Client: How does an antibody grip a surface where acidic side chains sit right beside hydrophobic ones? That is the problem posed by this site on a DUF4844 domain-containing protein from Pseudomonadota.

The target is: MTYDPLSQVMDEPLALDAGVTEQLRVYRLAVKLANLPGTDVTEERERLVKNLDGLVGRLIEGVEENPSKRWVLAQFQPSLEAVEYEDTEAREHFGMEIELLMDILGISSSDGLLAHYLGGM

The starting Fv is: VH: QVQLVQSGAEVKKPGASVKVSCKASGYGFDRYRIHWVRQAPGQGLEWMGWIIPLIGLTNYAQKVQGRVTMTADTSTSTAYMDLRSLRSDDTAVYYCARDRRSHGMKVWGQGTTVTVSS VL: DIVMTQTPLSLSVTPGQPASISCKSSQSLVHSDGDTDLYWYLQKPGQPPQLLIYEASNRASGVPDRFSGSGSGTDFTLKISRVEAEDVGIYYCMQGINLPFTFGQGTKVEIK

Predicted starting complex, target first:
Amino acid sequence: MTYDPLSQVMDEPLALDAGVTEQLRVYRLAVKLANLPGTDVTEERERLVKNLDGLVGRLIEGVEENPSKRWVLAQFQPSLEAVEYEDTEAREHFGMEIELLMDILGISSSDGLLAHYLGGM
Amino acid sequence: QVQLVQSGAEVKKPGASVKVSCKASGYGFDRYRIHWVRQAPGQGLEWMGWIIPLIGLTNYAQKVQGRVTMTADTSTSTAYMDLRSLRSDDTAVYYCARDRRSHGMKVWGQGTTVTVSS
Amino acid sequence: DIVMTQTPLSLSVTPGQPASISCKSSQSLVHSDGDTDLYWYLQKPGQPPQLLIYEASNRASGVPDRFSGSGSGTDFTLKISRVEAEDVGIYYCMQGINLPFTFGQGTKVEIK
Repeated sequence: MTYDPLSQVMDEPLALDAGVTEQLRVYRLAVKLANLPGTDVTEERERLVKNLDGLVGRLIEGVEENPSKRWVLAQFQPSLEAVEYEDTEAREHFGMEIELLMDILGISSSDGLLAHYLGGM
Repeated sequence: QVQLVQSGAEVKKPGASVKVSCKASGYGFDRYRIHWVRQAPGQGLEWMGWIIPLIGLTNYAQKVQGRVTMTADTSTSTAYMDLRSLRSDDTAVYYCARDRRSHGMKVWGQGTTVTVSS
Repeated sequence: DIVMTQTPLSLSVTPGQPASISCKSSQSLVHSDGDTDLYWYLQKPGQPPQLLIYEASNRASGVPDRFSGSGSGTDFTLKISRVEAEDVGIYYCMQGINLPFTFGQGTKVEIK
């Protein structure tokens, strides 16, 4: 049986600000990962940006109906799984973007979810 | 390297407003939280709030809620703190600081002295 | 608001001797993922604060290894193994787990 780090997440309701969905839309339109270092940056960046755009889309579509920390982190999980194989710099930069989304959503801790997939970020 | 350069000292009367600027050199301005922290003469540090420049998201300390507006201009990499209805106990050095979440406020501006006196 | 309490408020240290500063929070600063949002800053005379320790025990880049942070939960300690003249200033702990972020009162360290 595969360990699921989501099982350790403390569920709590989110007190979503009236502007959260609009802040997510502003984030969606922004340039992401422009300073990603390393070899083959163009292809790597495109994979990571597509990943982030998909995540933000899921959040925009569902967070008002699901104002729950566990629900949000469940949306993060497939995106975090997809970057597990990336190098350390890519995971660090991706983690910064996830942390920005946590700030928008009022989430102070991922209860170990980010550390599990991104290596202790 | 990244620097935060703040606007010069201000002398104000009670009831006036002050707007302090904080210009970032380097890169990545829009992604990092910019904090404002003040220090009254001979006193400790007091957190006032932060802004995420990319999205304009702000959080203010309750003590200054309603009197402060934090803004940012990403095209000039400049954050602003506007404090209104000044009182004598707003006399302080005002710092901007950049943090990367969980890594602390690593980069600080030089401070801006605001004196409020009749 | 989380109250941060530092002791002592003032410390006079002979050069080369160790120093220890305590910081206690009114609530736990540890998330279930193991991160501890406790920070230490040094403000040297006439300067802005500078970060020394993040996440309770990690030295910021450029900080000498004579500085170390420890603790968990609500009790934290900053240690200076051998105090030097350049270590003079006011040390602040800060919590970054809940808004508003709050600082301790500061500990003034002087050389004697």

Consultant: Covering such a surface displaces water from charged and oily groups alike, and each mutation can shift that balance. Every structure and binding effect I describe is computed rather than measured. Numbering runs sequentially along each chain, with no antibody scheme.

Client: VH R31 forms a salt bridge with target E97 and a hydrogen bond to the target V31 backbone, while VH S102 has no stable contact. Would R31->Y with S102->G be an upgrade?

Consultant: More of a wash, as predicted, so the baseline stands. The tyrosine hydrogen-bonds to target E97 and the backbone of L33 and A34, and lies against L36, M96 and L100. The glycine finds no partner. The new contacts, including a few elsewhere in VH, may simply offset the lost salt bridge.

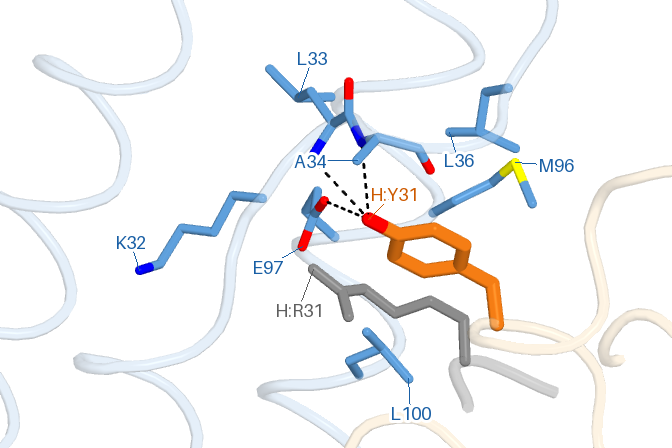
VH R31->Y with target L33, A34, E97 and L100, showing the old side chain in gray, the new in orange and target residues in blue. Dashes in these pictures mark polar contacts in a single prediction; the description keeps to bonds found in a majority of the models.

Client: VH I55 rests against target V26 and I104. Does the I55->E mutant bind less well than the baseline?

Consultant: Yes, far less well in the prediction, and it is dropped. No reliable bound structure emerges, but burying a carboxylate against hydrophobic side chains is probably costly.

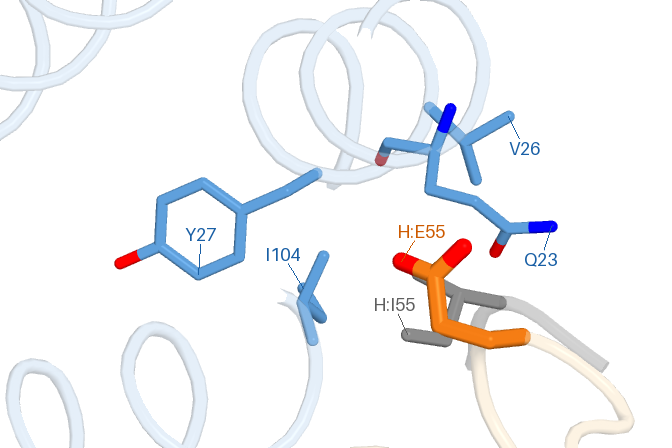
VH I55->E with target Q23, V26, Y27 and I104.

Client: VH Y27 just grazes target N35. VH R101 pairs with target D103, touches E99 and M102, and hydrogen-bonds to the backbone of I107 and S108. After Y27->N and R101->L, does binding go down?

Consultant: Yes, predicted binding falls, so neither is kept. The asparagine has no steady contact, and the leucine touches only target M96 and E99. Losing the arginine's polar network is the likelier cause, though the two mutations are not separated.

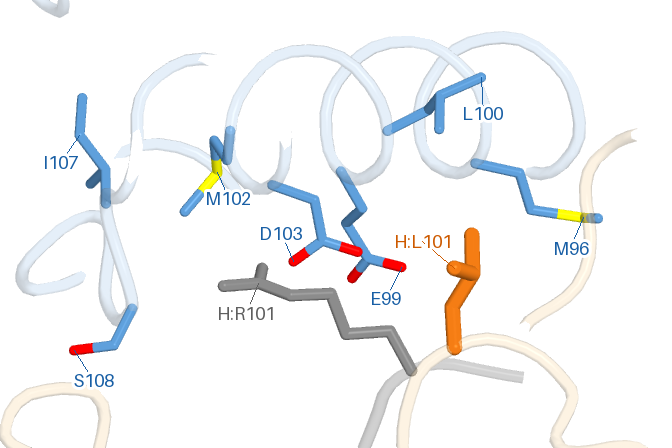
VH R101->L with target M96, E99, D103, I107 and S108.

Client: Would VH I55->V, at the position facing target V26 and I104, be worth keeping?

Consultant: Yes, modelled binding improves, and this becomes the baseline. Valine keeps both contacts and adds target Q23, although VH R101 loses its contact with target M102 and VL D33 its hydrogen bond to target S109. One carbon fewer may let the loop settle more comfortably on this patch.

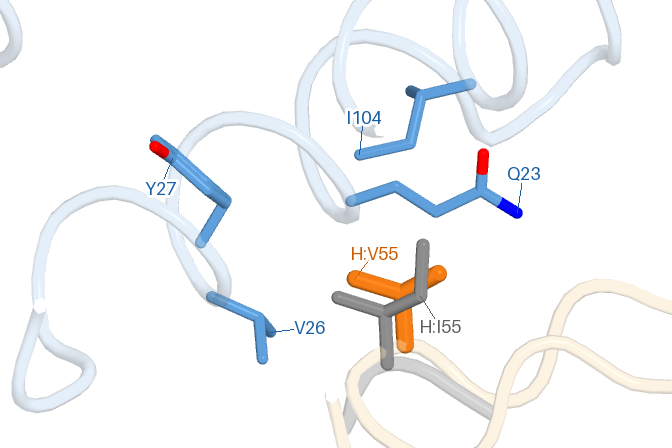
VH I55->V with target Q23, V26, Y27 and I104.

Client: VH I52 leans on target D103. Rate I52->S as positive, negative or null for affinity.

Consultant: Null is the prediction, so isoleucine stays. Serine only brushes target L100, while VH L57 gains packing against target D103 and VH R101 loses it. The bulk at position 52 seems dispensable here.

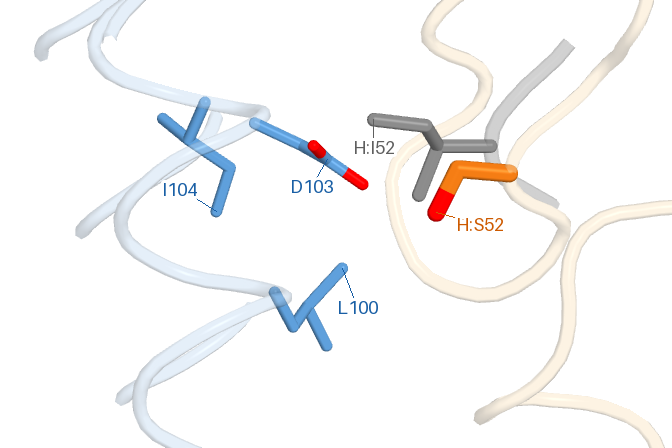
VH I52->S with target L100, D103 and I104.

Client: VH R31 and R101 form salt bridges with target E97 and D103, respectively. Suppose someone swaps in R31->D and R101->Y. Is that an upgrade?

Consultant: No, a large predicted downgrade, and the pair is discarded. There is no trustworthy pose to inspect. Removing two positive charges and adding a negative one plausibly suits this acidic surface poorly, but I cannot divide the blame.

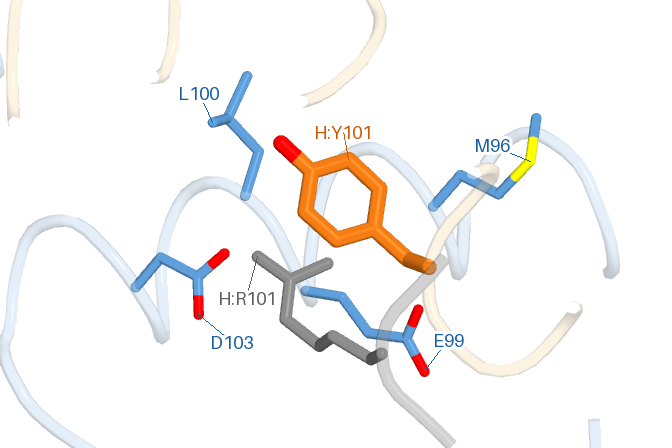
VH R101->Y with target M96, E99, L100 and D103.

Client: VH R33 and R101 both pair with target D103. Does a mutant carrying R33->G and R101->K bind less well?

Consultant: Yes, computed binding is much weaker, with no dependable pose, so both arginines remain. Glycine removes one charged partner and may loosen the loop. Lysine keeps the other charge but lacks arginine's broad array of hydrogen-bond donors. Either change could matter.

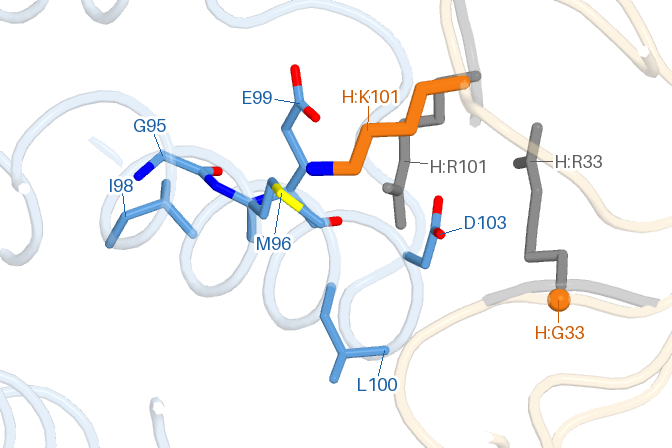
VH R33->G and R101->K, laid onto the earlier design's pose, with target M96, E99, L100 and D103.

Client: VH L54 sits against target Y27 and A30. After L54->W, does binding drop?

Consultant: Yes, it is predicted to drop sharply, and leucine stays. The mutant cannot be placed with confidence. Tryptophan is hydrophobic too, so my inference is that its large, rigid ring does not fit.

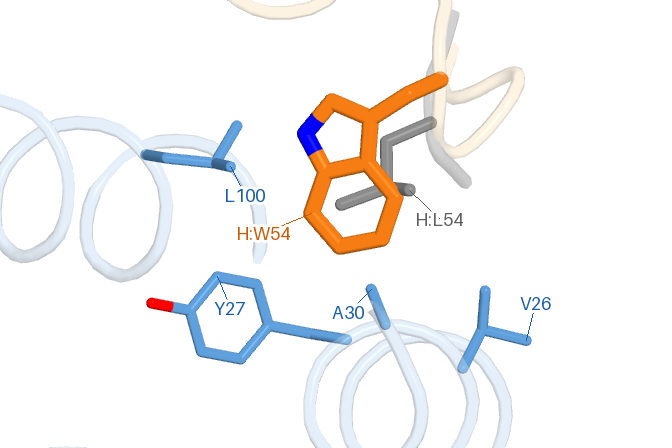
VH L54->W with target V26, Y27, A30 and L100.

Client: VL S32 hydrogen-bonds to target D111. If S32->Q were adopted, would it be worth keeping?

Consultant: Not especially. Expected binding barely changes, and the baseline holds. Glutamine trades that bond for a contact with target M10, and VH R101 loses its packing on target D103. The serine's hydrogen bond appears to be replaceable or worth little.

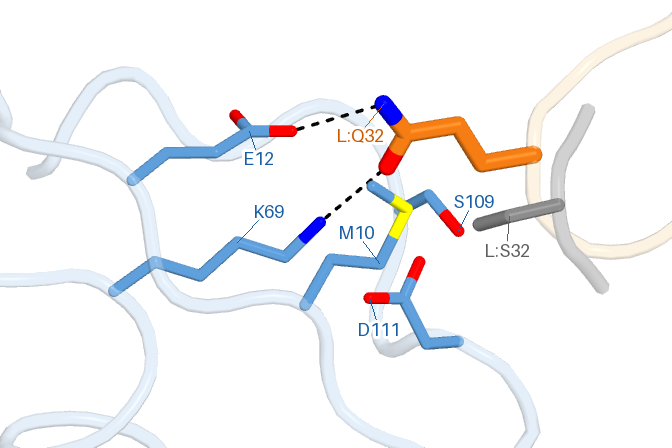
VL S32->Q with target M10, S109 and D111.

Client: VH R31 touches target L100, besides pairing with E97 and bonding to the V31 backbone. How do you rate R31->A on its own?

Consultant: Negative for predicted affinity, so it is set aside. Alanine makes no lasting contact, and a few contacts shift around VH R101 and VL H31. Since tyrosine is tolerated in the earlier double mutant, this position seems to need reach and hydrogen bonding more than positive charge itself.

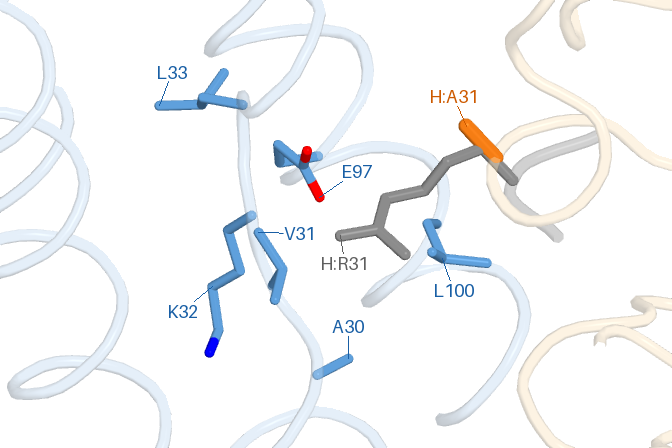
VH R31->A with target V31, E97 and L100.

Client: VH L57 touches target Q23, and VL S32 has its bond to target D111. Would VH L57->K together with VL S32->A be an upgrade?

Consultant: Yes, a large predicted upgrade, and both enter the baseline. The lysine forms a salt bridge with target D17 and lies along D103 and I104, while VH I52 also gains contact with target I104. The alanine scarcely reaches target D111. Lysine looks like the main contributor, with a hydrocarbon stem for packing and a charged tip for the acid, but neither mutation is tested alone.

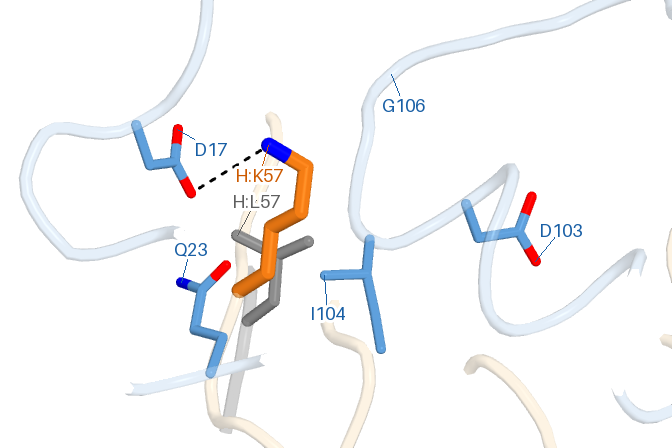
VH L57->K with target D17, Q23, D103 and I104.

Client: VL H31 rests on target S109. Does the H31->M mutant bind less well than this baseline?

Consultant: No, about as well in the model, and histidine is retained. Methionine touches both target S108 and S109, suggesting that this loop accepts either side chain and that an extra contact need not add affinity.

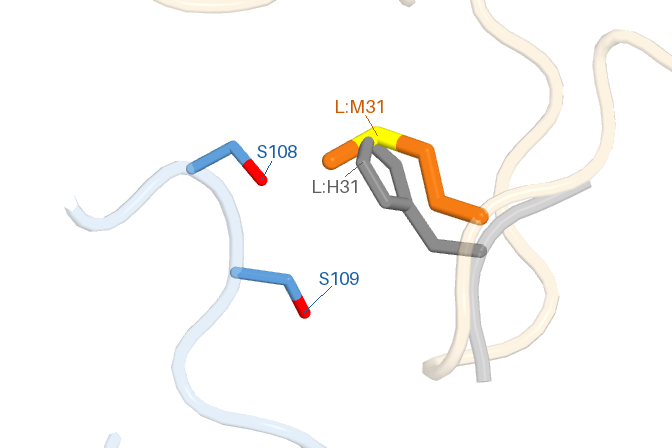
VL H31->M with target S108 and S109.

Client: VH V55 contacts target Q23, V26 and I104, and VH K57 contacts target D17, D103 and I104. With V55->L and K57->I, does binding go down?

Consultant: Yes, steeply, according to the prediction, so neither is carried forward. Without a credible pose I can only infer why. Isoleucine cannot form the salt bridge to target D17, and leucine may crowd the space that valine fits.

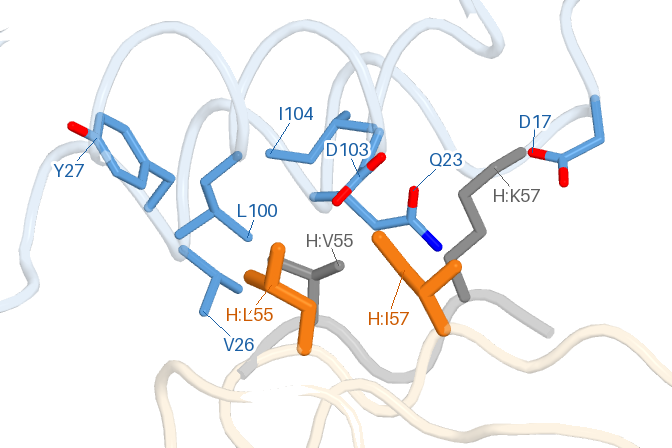
VH V55->L and K57->I with target D17, Q23, V26, D103 and I104.

Client: VL D33 touches target D111, and VH V55 sits on its usual patch. Would VH V55->I with VL D33->T be worth keeping?

Consultant: No, computed binding declines greatly, and the baseline is unchanged. Both new residues keep the same partners, and VH K57 even gains a hydrogen bond to the target I104 backbone, so the contacts do not explain the loss. It agrees with the earlier preference for valine over isoleucine, but the threonine may contribute too.

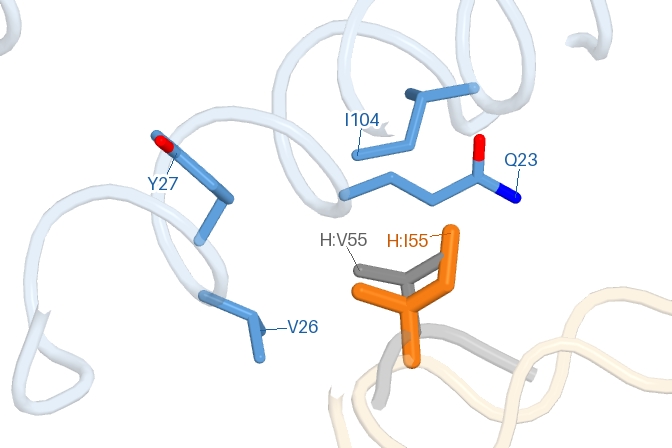
VH V55->I with target Q23, V26, Y27 and I104.

Client: VH H103 has no consistent contact with the target. Is H103->K positive, negative or null for affinity?

Consultant: Most likely null, by the prediction, and it is not adopted. Lysine finds no partner either. Added positive charge seems to offer little unless it can reach an acid.

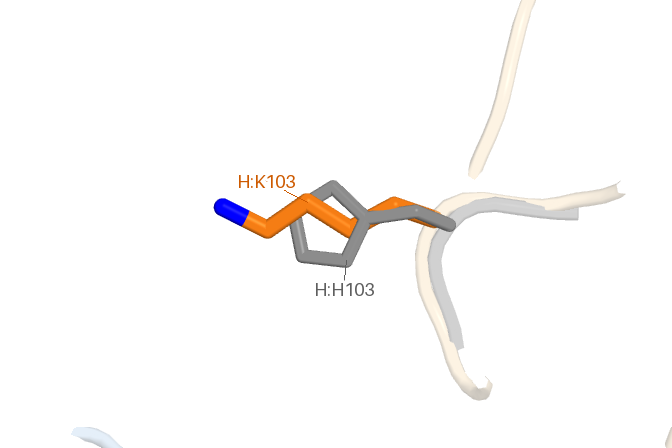
VH H103->K, with no target residue close enough to be drawn.

Client: Which design comes out best overall?

Consultant: The one carrying VH I55->V, VH L57->K and VL S32->A. It is predicted to bind far better than the starting Fv, and its interface is modelled with confidence.

Its sequence is: VH: QVQLVQSGAEVKKPGASVKVSCKASGYGFDRYRIHWVRQAPGQGLEWMGWIIPLVGKTNYAQKVQGRVTMTADTSTSTAYMDLRSLRSDDTAVYYCARDRRSHGMKVWGQGTTVTVSS VL: DIVMTQTPLSLSVTPGQPASISCKSSQSLVHADGDTDLYWYLQKPGQPPQLLIYEASNRASGVPDRFSGSGSGTDFTLKISRVEAEDVGIYYCMQGINLPFTFGQGTKVEIK

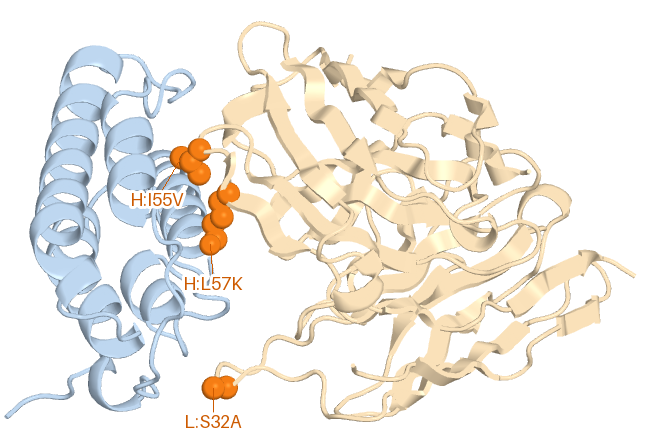
The whole final complex, with the target in pale blue, the binder in pale orange and the side chains that differ from the start as orange spheres.

Client: So what does this target want from a binder?

Consultant: The predictions favor compact hydrophobic residues flanked by long, positively charged ones that each reach an acid. VH R31 pairs with target E97, VH R33 and R101 with target D103, and VH K57 with target D17. VH R31 and R101 also hydrogen-bond to the target backbone, and tyrosine may be able to stand in at VH 31. For the hydrophobic patch, they favor leucine at VH 54, against target Y27 and A30, and valine at VH 55, against target Q23, V26 and I104.

VH 52, VH 103, VL 31 and VL 32 tolerate the substitutions tried. The predictions argue against an acid at VH 55, a bulky ring at VH 54 and trimming VH 31 to alanine. They also discourage enlarging VH V55 or replacing VH R33, K57, R101 or VL D33, although most of that evidence comes from paired mutations.